Redesigning a minibinder for deazaflavin-dependent nitroreductase

The target is the deazaflavin-dependent nitroreductase of Mycobacterium.

Target sequence: MTEQSHAIDVGHPPSALLRLVNPVLGFLLRTPLAGPARKQLMVLSFTGRKTGRPYTIPLSAHVIDHELYALTGAPWKQNFRNGAPAQVVYDGKTTAMRGELIRDREIVSDLYHRCAESYGLRRAQRMIGLKFRDPRIPTREEFAEAVDRMHLAAVRLTPAG

Starting binder sequence: MKLTEEEKELLLDILFKAVYIIGELGGYEYSEDYDSSLTEEQKKEKKEAYKTAKAAVKLFKKAGVVDF

The two are predicted to dock like this:
Amino acid sequence: MTEQSHAIDVGHPPSALLRLVNPVLGFLLRTPLAGPARKQLMVLSFTGRKTGRPYTIPLSAHVIDHELYALTGAPWKQNFRNGAPAQVVYDGKTTAMRGELIRDREIVSDLYHRCAESYGLRRAQRMIGLKFRDPRIPTREEFAEAVDRMHLAAVRLTPAG
Amino acid sequence: MKLTEEEKELLLDILFKAVYIIGELGGYEYSEDYDSSLTEEQKKEKKEAYKTAKAAVKLFKKAGVVDF
């Protein structure tokens, strides 16, 4: 029996597992996964606008219509509300970029939905960090509900220059 | 060591779950905006997540997943 009432919910493990994260990563990164992972992960670095502190975030890299995006509900996204510089390490390159926060419900829902359709059922849940109740790609309206409830947003990353 | 396609997918699933713990928690550095609403336990968790994220990035660099 599934306990999930929403079509889309959080797809990551409980925070209690935080202490296991680096040992698990250390082990997995010694397997022949490093090549496949290079296309799916990026590292985003930026300065907190209110705190002045550095943030360094490993996350999924999403390429949509030749543009690079972060898809996230995490509060750090607010640092890009009016655009902000960021450094991105992706696919063997370090690039100075500008991140622009996108919060429009319809635009964000469409970005998530298009990614999910492109990735397929298993990879979508992995790449986007969500869990789908039903064994199918959620509809755009189901993503819109998730955007509202979980404050999902996108950060569009474009070269600075 | 050879992995089947299913084994590769399973290991990638595990890898990204670990990455998402870091991204969801490690991006939450303690700040004035969050301090006013957080318990002491929540503050400790976020500081630890941030340290874990920095260490994980070093592991990614060492493993050649993200080059510099």

All structures and outcomes described here are computed predictions, plausible but not verified by experiment.

The first variant puts asparagine in place of Phe16 and tyrosine in place of Ala18, both in the binder's first helix. Phe16 rests against the target's Gln40, Leu41, Ser60, Arg126 and Met127, and Ala18 against its Leu25. The pair is disfavored by the calculation, and the binder can no longer be placed reliably. Small, polar asparagine probably cannot fill the ring's space, though tyrosine may also be too bulky.

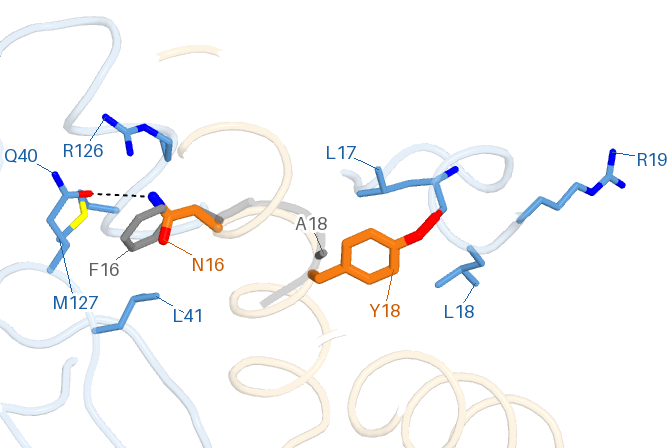
Asparagine in place of Phe16 and tyrosine in place of Ala18, with old side chains gray, new ones orange, and target residues including Leu41 and Met127 blue. Each close-up shows one of several predicted models, with close polar atoms joined by dashes; the text counts only contacts that most of the models share.

The next has valine in place of Met1, which touches target Thr31, and proline in place of Leu12, which meets target Leu33 and Arg126. The calculation disfavors it and finds no dependable binding position. Proline is the likelier cause, since it lacks the backbone hydrogen that helps hold a helix together.

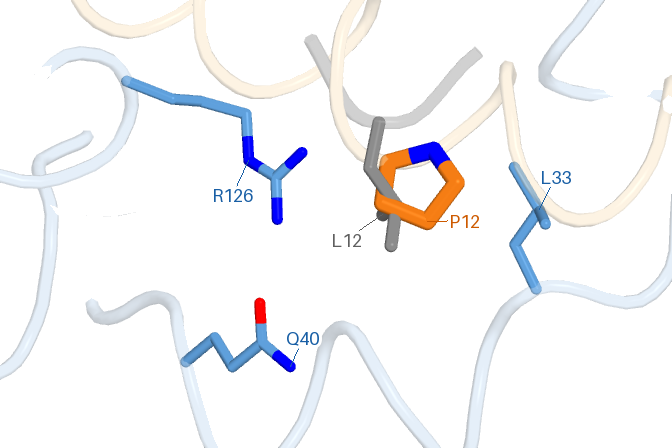
Proline in place of Leu12, with target Leu33, Gln40 and Arg126.

Lysine now goes in place of Glu24, a first-helix residue lying against target His12, and asparagine in place of Asp67, a tail residue that touches target Gly92 and forms a salt bridge with target Arg38. This variant is favored by the calculation and becomes the best design so far, so both mutations carry forward. Lys24 has no lasting partner, and Asn67 keeps only the Gly92 contact. The binder shifts, its Glu9 taking over from Glu6 in pairing with target Arg122 and its Leu15 reaching target Leu41. The gain may come from this repositioning.

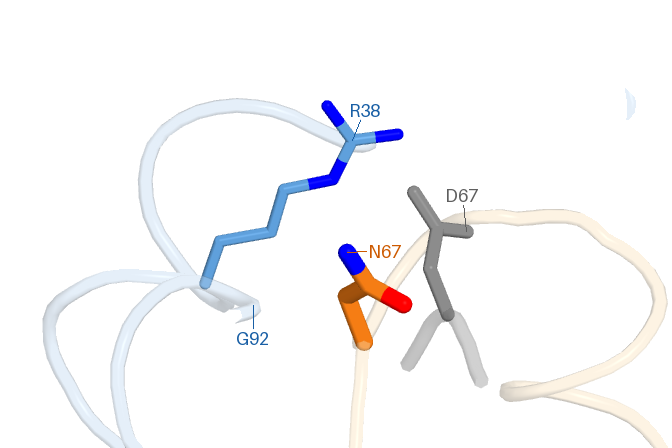
Asparagine in place of Asp67, with target Arg38 and Gly92.

The first helix then receives lysine in place of Tyr20 and alanine in place of Gly23. Tyr20 grazes target Val10, Gly11 and His12, while Gly23 lies just within reach of target Ile57, Pro58 and Trp76. The result is strongly disfavored. Lys20 hydrogen-bonds to the backbone of target Gly11 and Gly129, but the binder moves and its Tyr28 loses a backbone hydrogen bond with target Thr56. The new bonds apparently do not repay what is lost elsewhere.

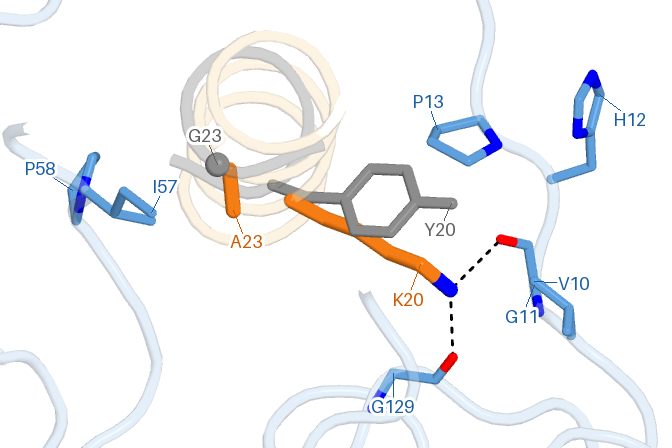
Lysine in place of Tyr20 and alanine in place of Gly23, with target Gly11, Pro58 and Gly129.

Another variant has methionine in place of Ile22, which leans from the first helix onto target Pro58, and alanine in place of the terminal Phe68, which covers target Leu41, Met42, Val43 and Val89. The calculation strongly disfavors it, leaving the binder's placement uncertain. Alanine is probably too small for that hydrophobic patch, although the more flexible methionine may contribute.

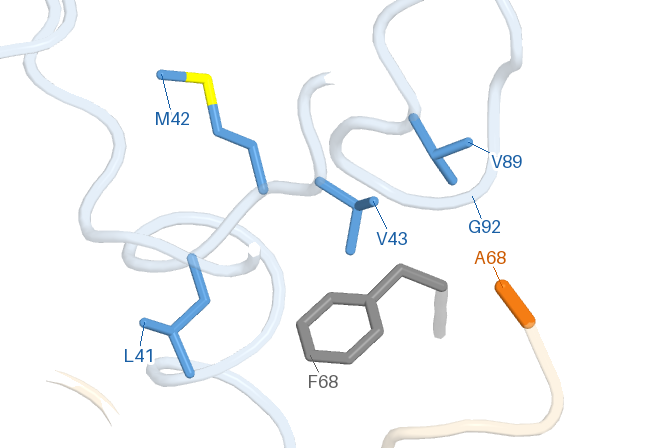
Alanine in place of Phe68, with target Leu41, Met42, Val43 and Val89.

Next come serine in place of Gly23, at the edge of target Ile57, Pro58 and Trp76, and tryptophan in place of Phe68, on the same hydrophobic patch. The calculation favors the pair, and both mutations join the best design so far. Ser23 hydrogen-bonds through its backbone to target Trp76, and Trp68 lies on target Leu41, Val43 and Pro58. The binder's Lys8 and Leu12 also gain contact with target Pro32 and Leu33, respectively. The broader ring and the new bond may each help, but their effects cannot be separated.

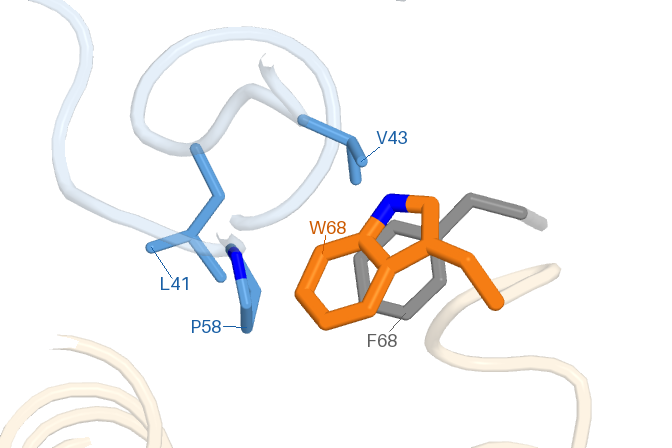
Tryptophan in place of Phe68, with target Leu41, Val43 and Pro58.

Glutamine in place of Leu12 is combined with phenylalanine in place of Val65, in the tail. Both old residues touch target Leu33, and Leu12 also meets target Arg126. This is strongly disfavored by the calculation. Gln12 retains only Arg126, while Phe65 spreads over target Leu28, Leu33 and Pro36. The binder shifts, and its Tyr28 loses the backbone bond to target Thr56. A polar residue may suit Leu33 poorly, or the ring may push the binder aside.

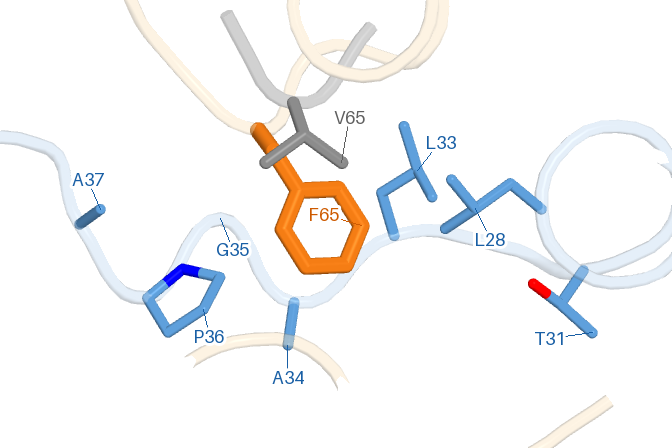
Phenylalanine in place of Val65, with target Leu28, Leu33 and Pro36.

The following variant carries lysine in place of Leu3, which has no stable target partner, and leucine in place of Val65, which touches target Leu33. The calculation strongly disfavors it. Lys3 stays unengaged, Leu65 moves to target Leu29, and the displaced binder again loses the hold of its Tyr28 on target Thr56. Both larger residues tried at position 65 accompany a shift, suggesting limited room there.

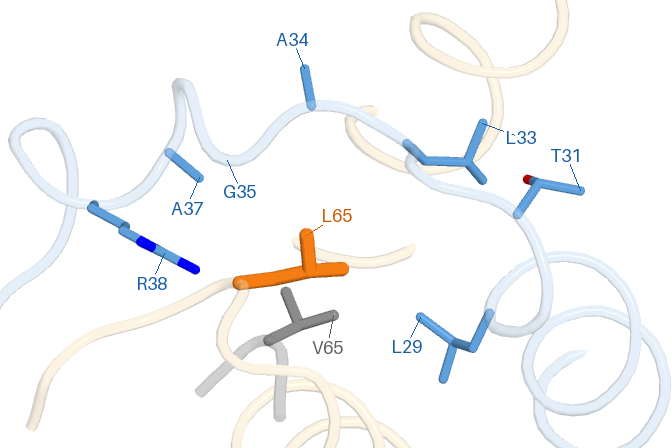
Leucine in place of Val65, with target Leu29 and Leu33.

Phenylalanine goes in place of Tyr34, a loop residue against target Arg53, and asparagine in place of Leu59, a second-helix residue against target Val21 and Asn22. The variant is disfavored. In a shifted arrangement, Phe34 meets target Lys50 and Thr51, while Asn59 only brushes target Asn22 and Leu29. Losing leucine's hydrophobic contact with the target helix is a plausible cost.

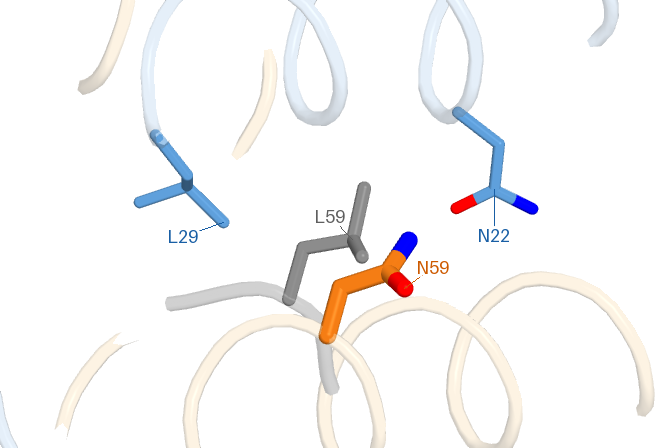
Asparagine in place of Leu59, with target Asn22 and Leu29.

Aspartate in place of Tyr20, which now rests on target Gly129, comes with lysine in place of Glu48, a second-helix residue with no persistent contact. The calculation is about indifferent, and the best design so far stands. Asp20 skims Gly129 and Lys48 finds no partner, so neither original side chain appears essential.

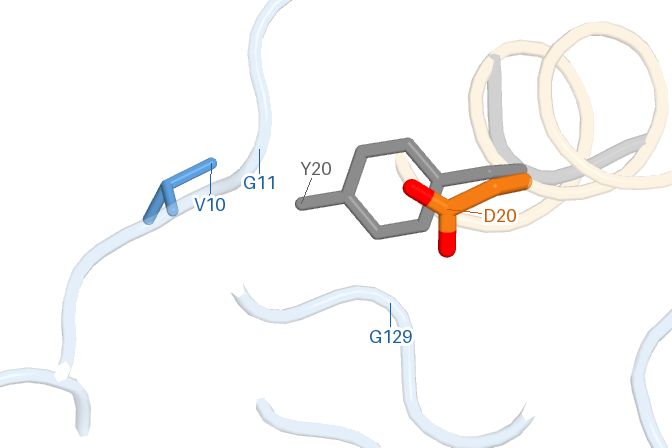
Aspartate in place of Tyr20, with target Val10, Gly11 and Gly129.

In the middle of the first helix, glycine goes in place of Leu15, which contacts target Leu41, and isoleucine in place of Lys17, which runs along target Pro13, Pro14 and Leu17. These mutations are strongly disfavored by the calculation. Gly15 makes only faint contact with target Leu25, and Ile17 keeps just Pro13. Glycine removes a hydrophobic side chain and tends to loosen helices, which may compound isoleucine's shorter reach.

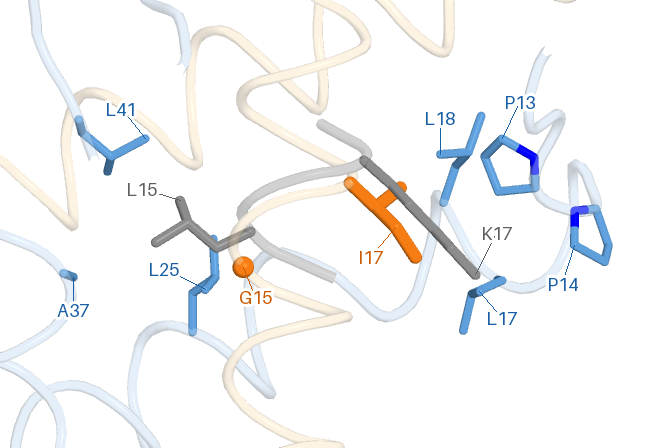
Glycine in place of Leu15 and isoleucine in place of Lys17, with target Pro13, Leu25 and Leu41.

The next pair is aspartate in place of Gly26, a loop residue loosely touching target Tyr55, Ile57 and Trp76, and lysine in place of Leu59, beside target Val21 and Asn22. The calculation strongly disfavors it and yields no trustworthy complex. Both mutations bring charge toward largely nonpolar surfaces, and the loop may also need glycine's flexibility.

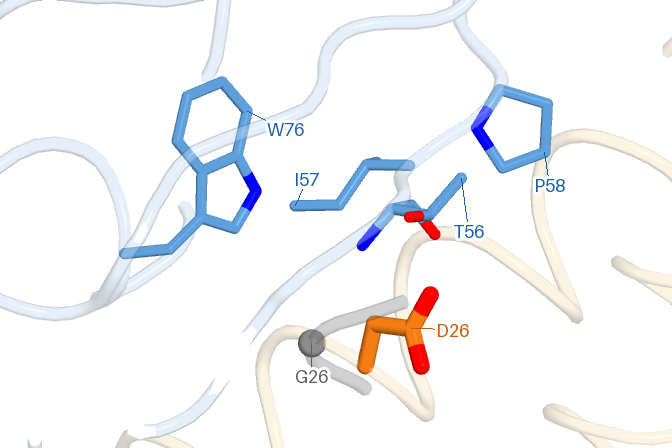
Aspartate in place of Gly26, with target Thr56, Ile57 and Trp76.

Leucine is then tried in place of Lys17, which borders target Pro13, Pro14 and Leu17, with phenylalanine in place of Trp68, which covers target Leu41, Val43 and Pro58. This variant is disfavored. The new leucine meets target His12, Pro13 and Leu18, and Phe68 keeps tryptophan's partners while adding target Val89. Farther away, the binder's Glu29 loses its hydrogen bonds to target Thr56. That loss may matter, since the local contacts offer little explanation.

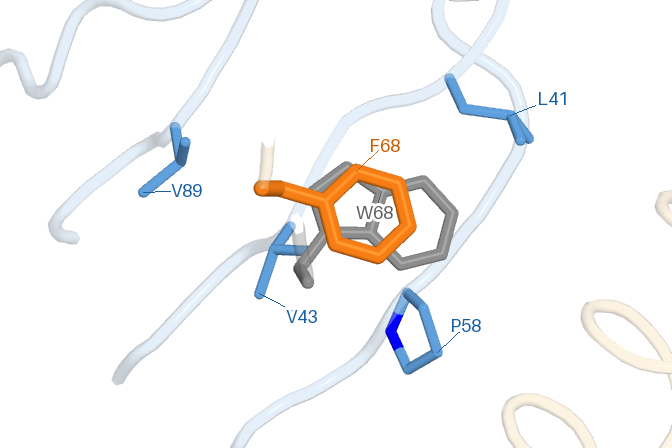
Phenylalanine in place of Trp68, with target Leu41, Val43, Pro58 and Val89.

Valine in place of Ser23 accompanies leucine in place of Tyr28. Ser23 bonds through its backbone to target Trp76, while Tyr28, in the loop, pairs backbones with target Thr56 and lies against it and target Pro58. The calculation strongly disfavors the change. The binder shifts, Val23 trades the Trp76 bond for contact with Pro58, and Leu28 scarcely reaches the target strand. Backbone hydrogen bonds probably depend on the side chains that position them.

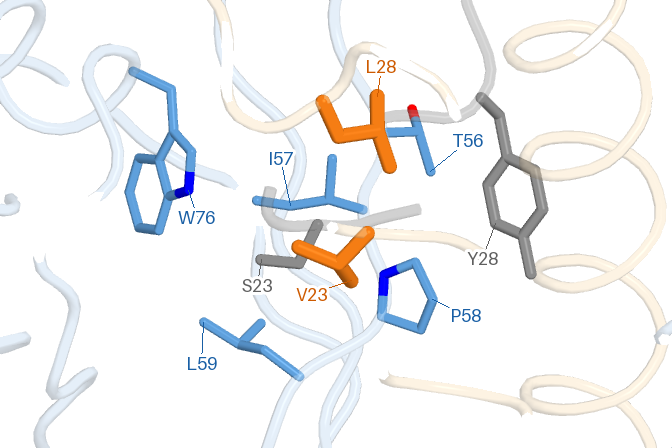
Valine in place of Ser23 and leucine in place of Tyr28, with target Thr56, Pro58 and Trp76.

Another variant puts serine in place of Leu15 and arginine in place of Ile22, residues that sit on target Leu41 and Pro58, respectively. It is strongly disfavored by the calculation, and no clear binding mode emerges. A small polar group and a long charged one are probably poor partners for this hydrophobic surface.

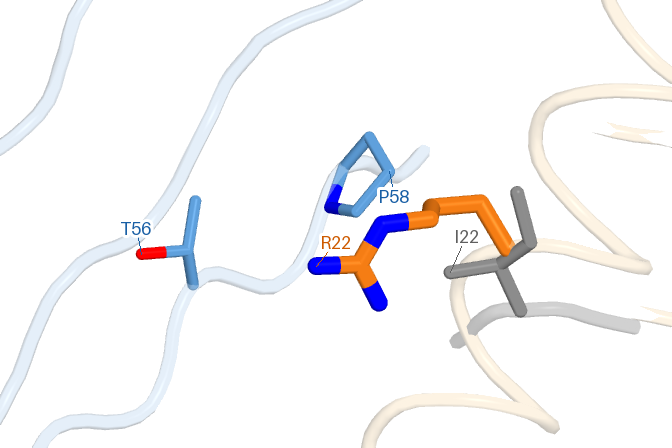
Arginine in place of Ile22, with target Thr56 and Pro58.

Glycine goes in place of Asp13, which forms salt bridges from the first helix to target Arg122 and Arg126, and tyrosine in place of Gly27, a loop residue grazing target Thr56 and Ile57. The pair is strongly disfavored, with the binder's position unresolved. Glycine cannot balance the arginines' charge and tyrosine may crowd the loop, so either could be responsible.

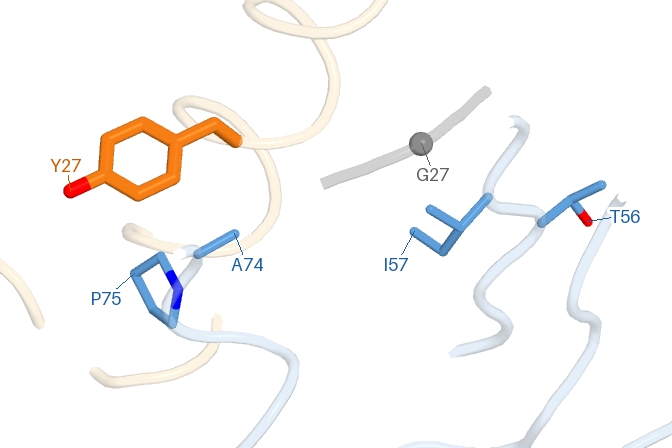
Tyrosine in place of Gly27, with target Thr56, Ile57, Ala74 and Pro75.

Glutamate in place of Lys17, alongside target Pro13, Pro14 and Leu17, is paired with alanine in place of Ser23, the partner of target Trp76. The calculation strongly disfavors this variant. Glu17 hardly reaches Pro13, Ala23 lacks the Trp76 bond, and the binder shifts, parting its Tyr28 from target Thr56. Lysine's long hydrocarbon stem may fit the prolines better, and serine may help position the helix end.

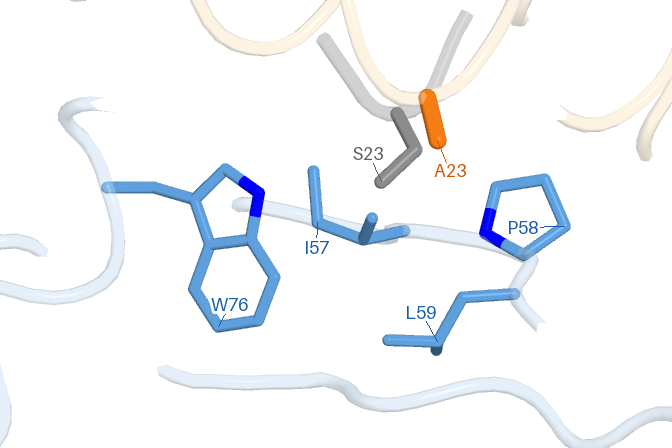
Alanine in place of Ser23, with target Ile57, Pro58 and Trp76.

Next are methionine in place of Leu11, a first-helix neighbor of target Leu33, and glutamine in place of Tyr28, on target Thr56 and Pro58. They are disfavored by the calculation. Met11 preserves the Leu33 contact, but Gln28 has no lasting partner, and the binder's Glu29 loses its hydrogen bonds to Thr56. The missing ring is the likelier cause, as it may hold the loop against the strand.

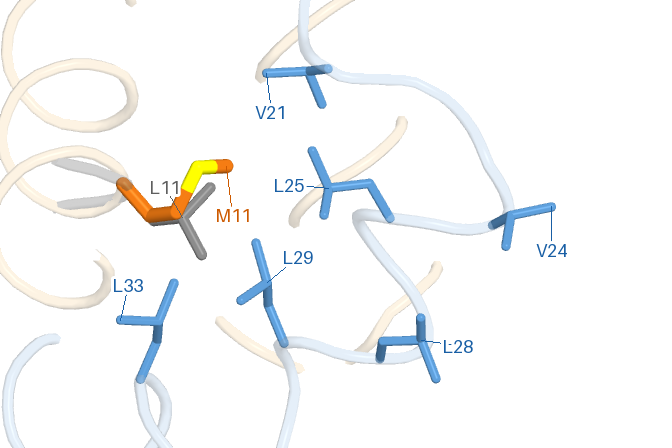
Methionine in place of Leu11, with target Leu25, Leu28 and Leu33.

Glutamate then goes in place of Leu12, which contacts target Leu33 and Arg126, and lysine in place of Phe60, a second-helix residue lightly touching target Val21 and Leu33. The calculation strongly disfavors the variant and cannot settle on a bound arrangement. Although glutamate could in principle pair with arginine, charges near Leu33 are probably costly, and losing Phe60 may disturb the binder's own fold.

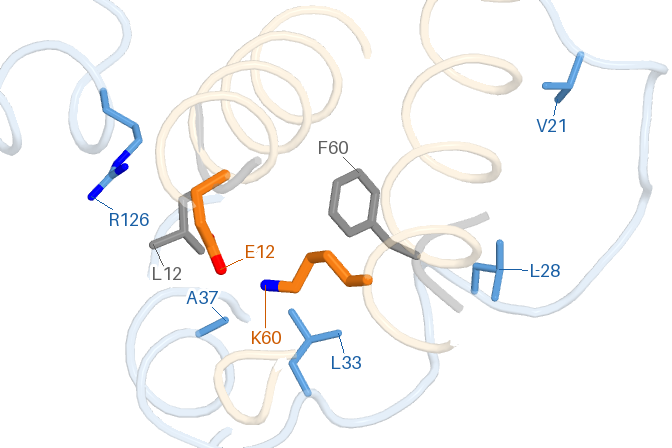
Glutamate in place of Leu12 and lysine in place of Phe60, with target Val21, Leu33 and Arg126.

The best design overall has serine in place of Gly23, lysine in place of Glu24, asparagine in place of Asp67 and tryptophan in place of Phe68. The calculation strongly favors it over the starting binder and predicts its interface with confidence.

Final binder sequence: MKLTEEEKELLLDILFKAVYIISKLGGYEYSEDYDSSLTEEQKKEKKEAYKTAKAAVKLFKKAGVVNW

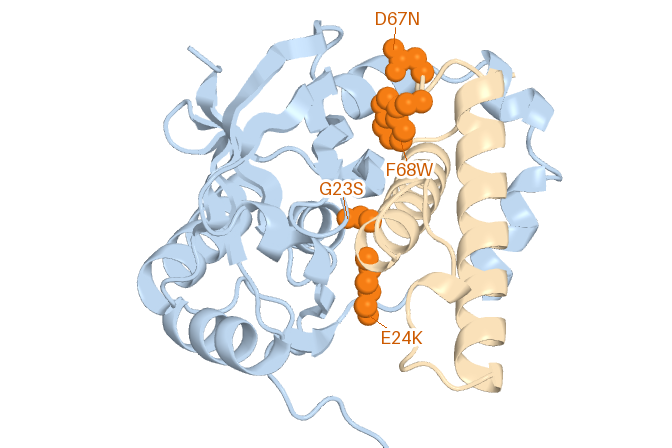
The final complex, with the target pale blue, the binder pale orange, and side chains that differ from the start as orange spheres.

Against this target, the predictions favor a binder helix with a hydrophobic face. Binder Leu11 and Leu12 cover target Leu33, binder Leu15, Phe16 and Val19 gather around target Leu41, and binder Ile22 meets target Pro58. Acidic residues at binder positions 9 and 13 complement target Arg122 and Arg126, while a long lysine at 17 lies along target Pro13 and Pro14. Serine at 23 and tryptophan at 68 are favored together, as are lysine at 24 and asparagine at 67. Because mutations come in pairs, preferences at single positions remain inferences.

The predictions also favor keeping the binder's Tyr28 and Glu29 hydrogen-bonded to target Thr56, with leucine at binder position 59 and compact valine at 65. Positions 20 and 48 appear more tolerant, at least of aspartate and lysine together. The changes to avoid are polar or charged residues on the hydrophobic face, proline or glycine in the middle of the first helix, and added bulk or charge at the binder's Gly26 and Gly27. Every variant seen to part Tyr28 from the target strand is disfavored, even when it gains contacts elsewhere.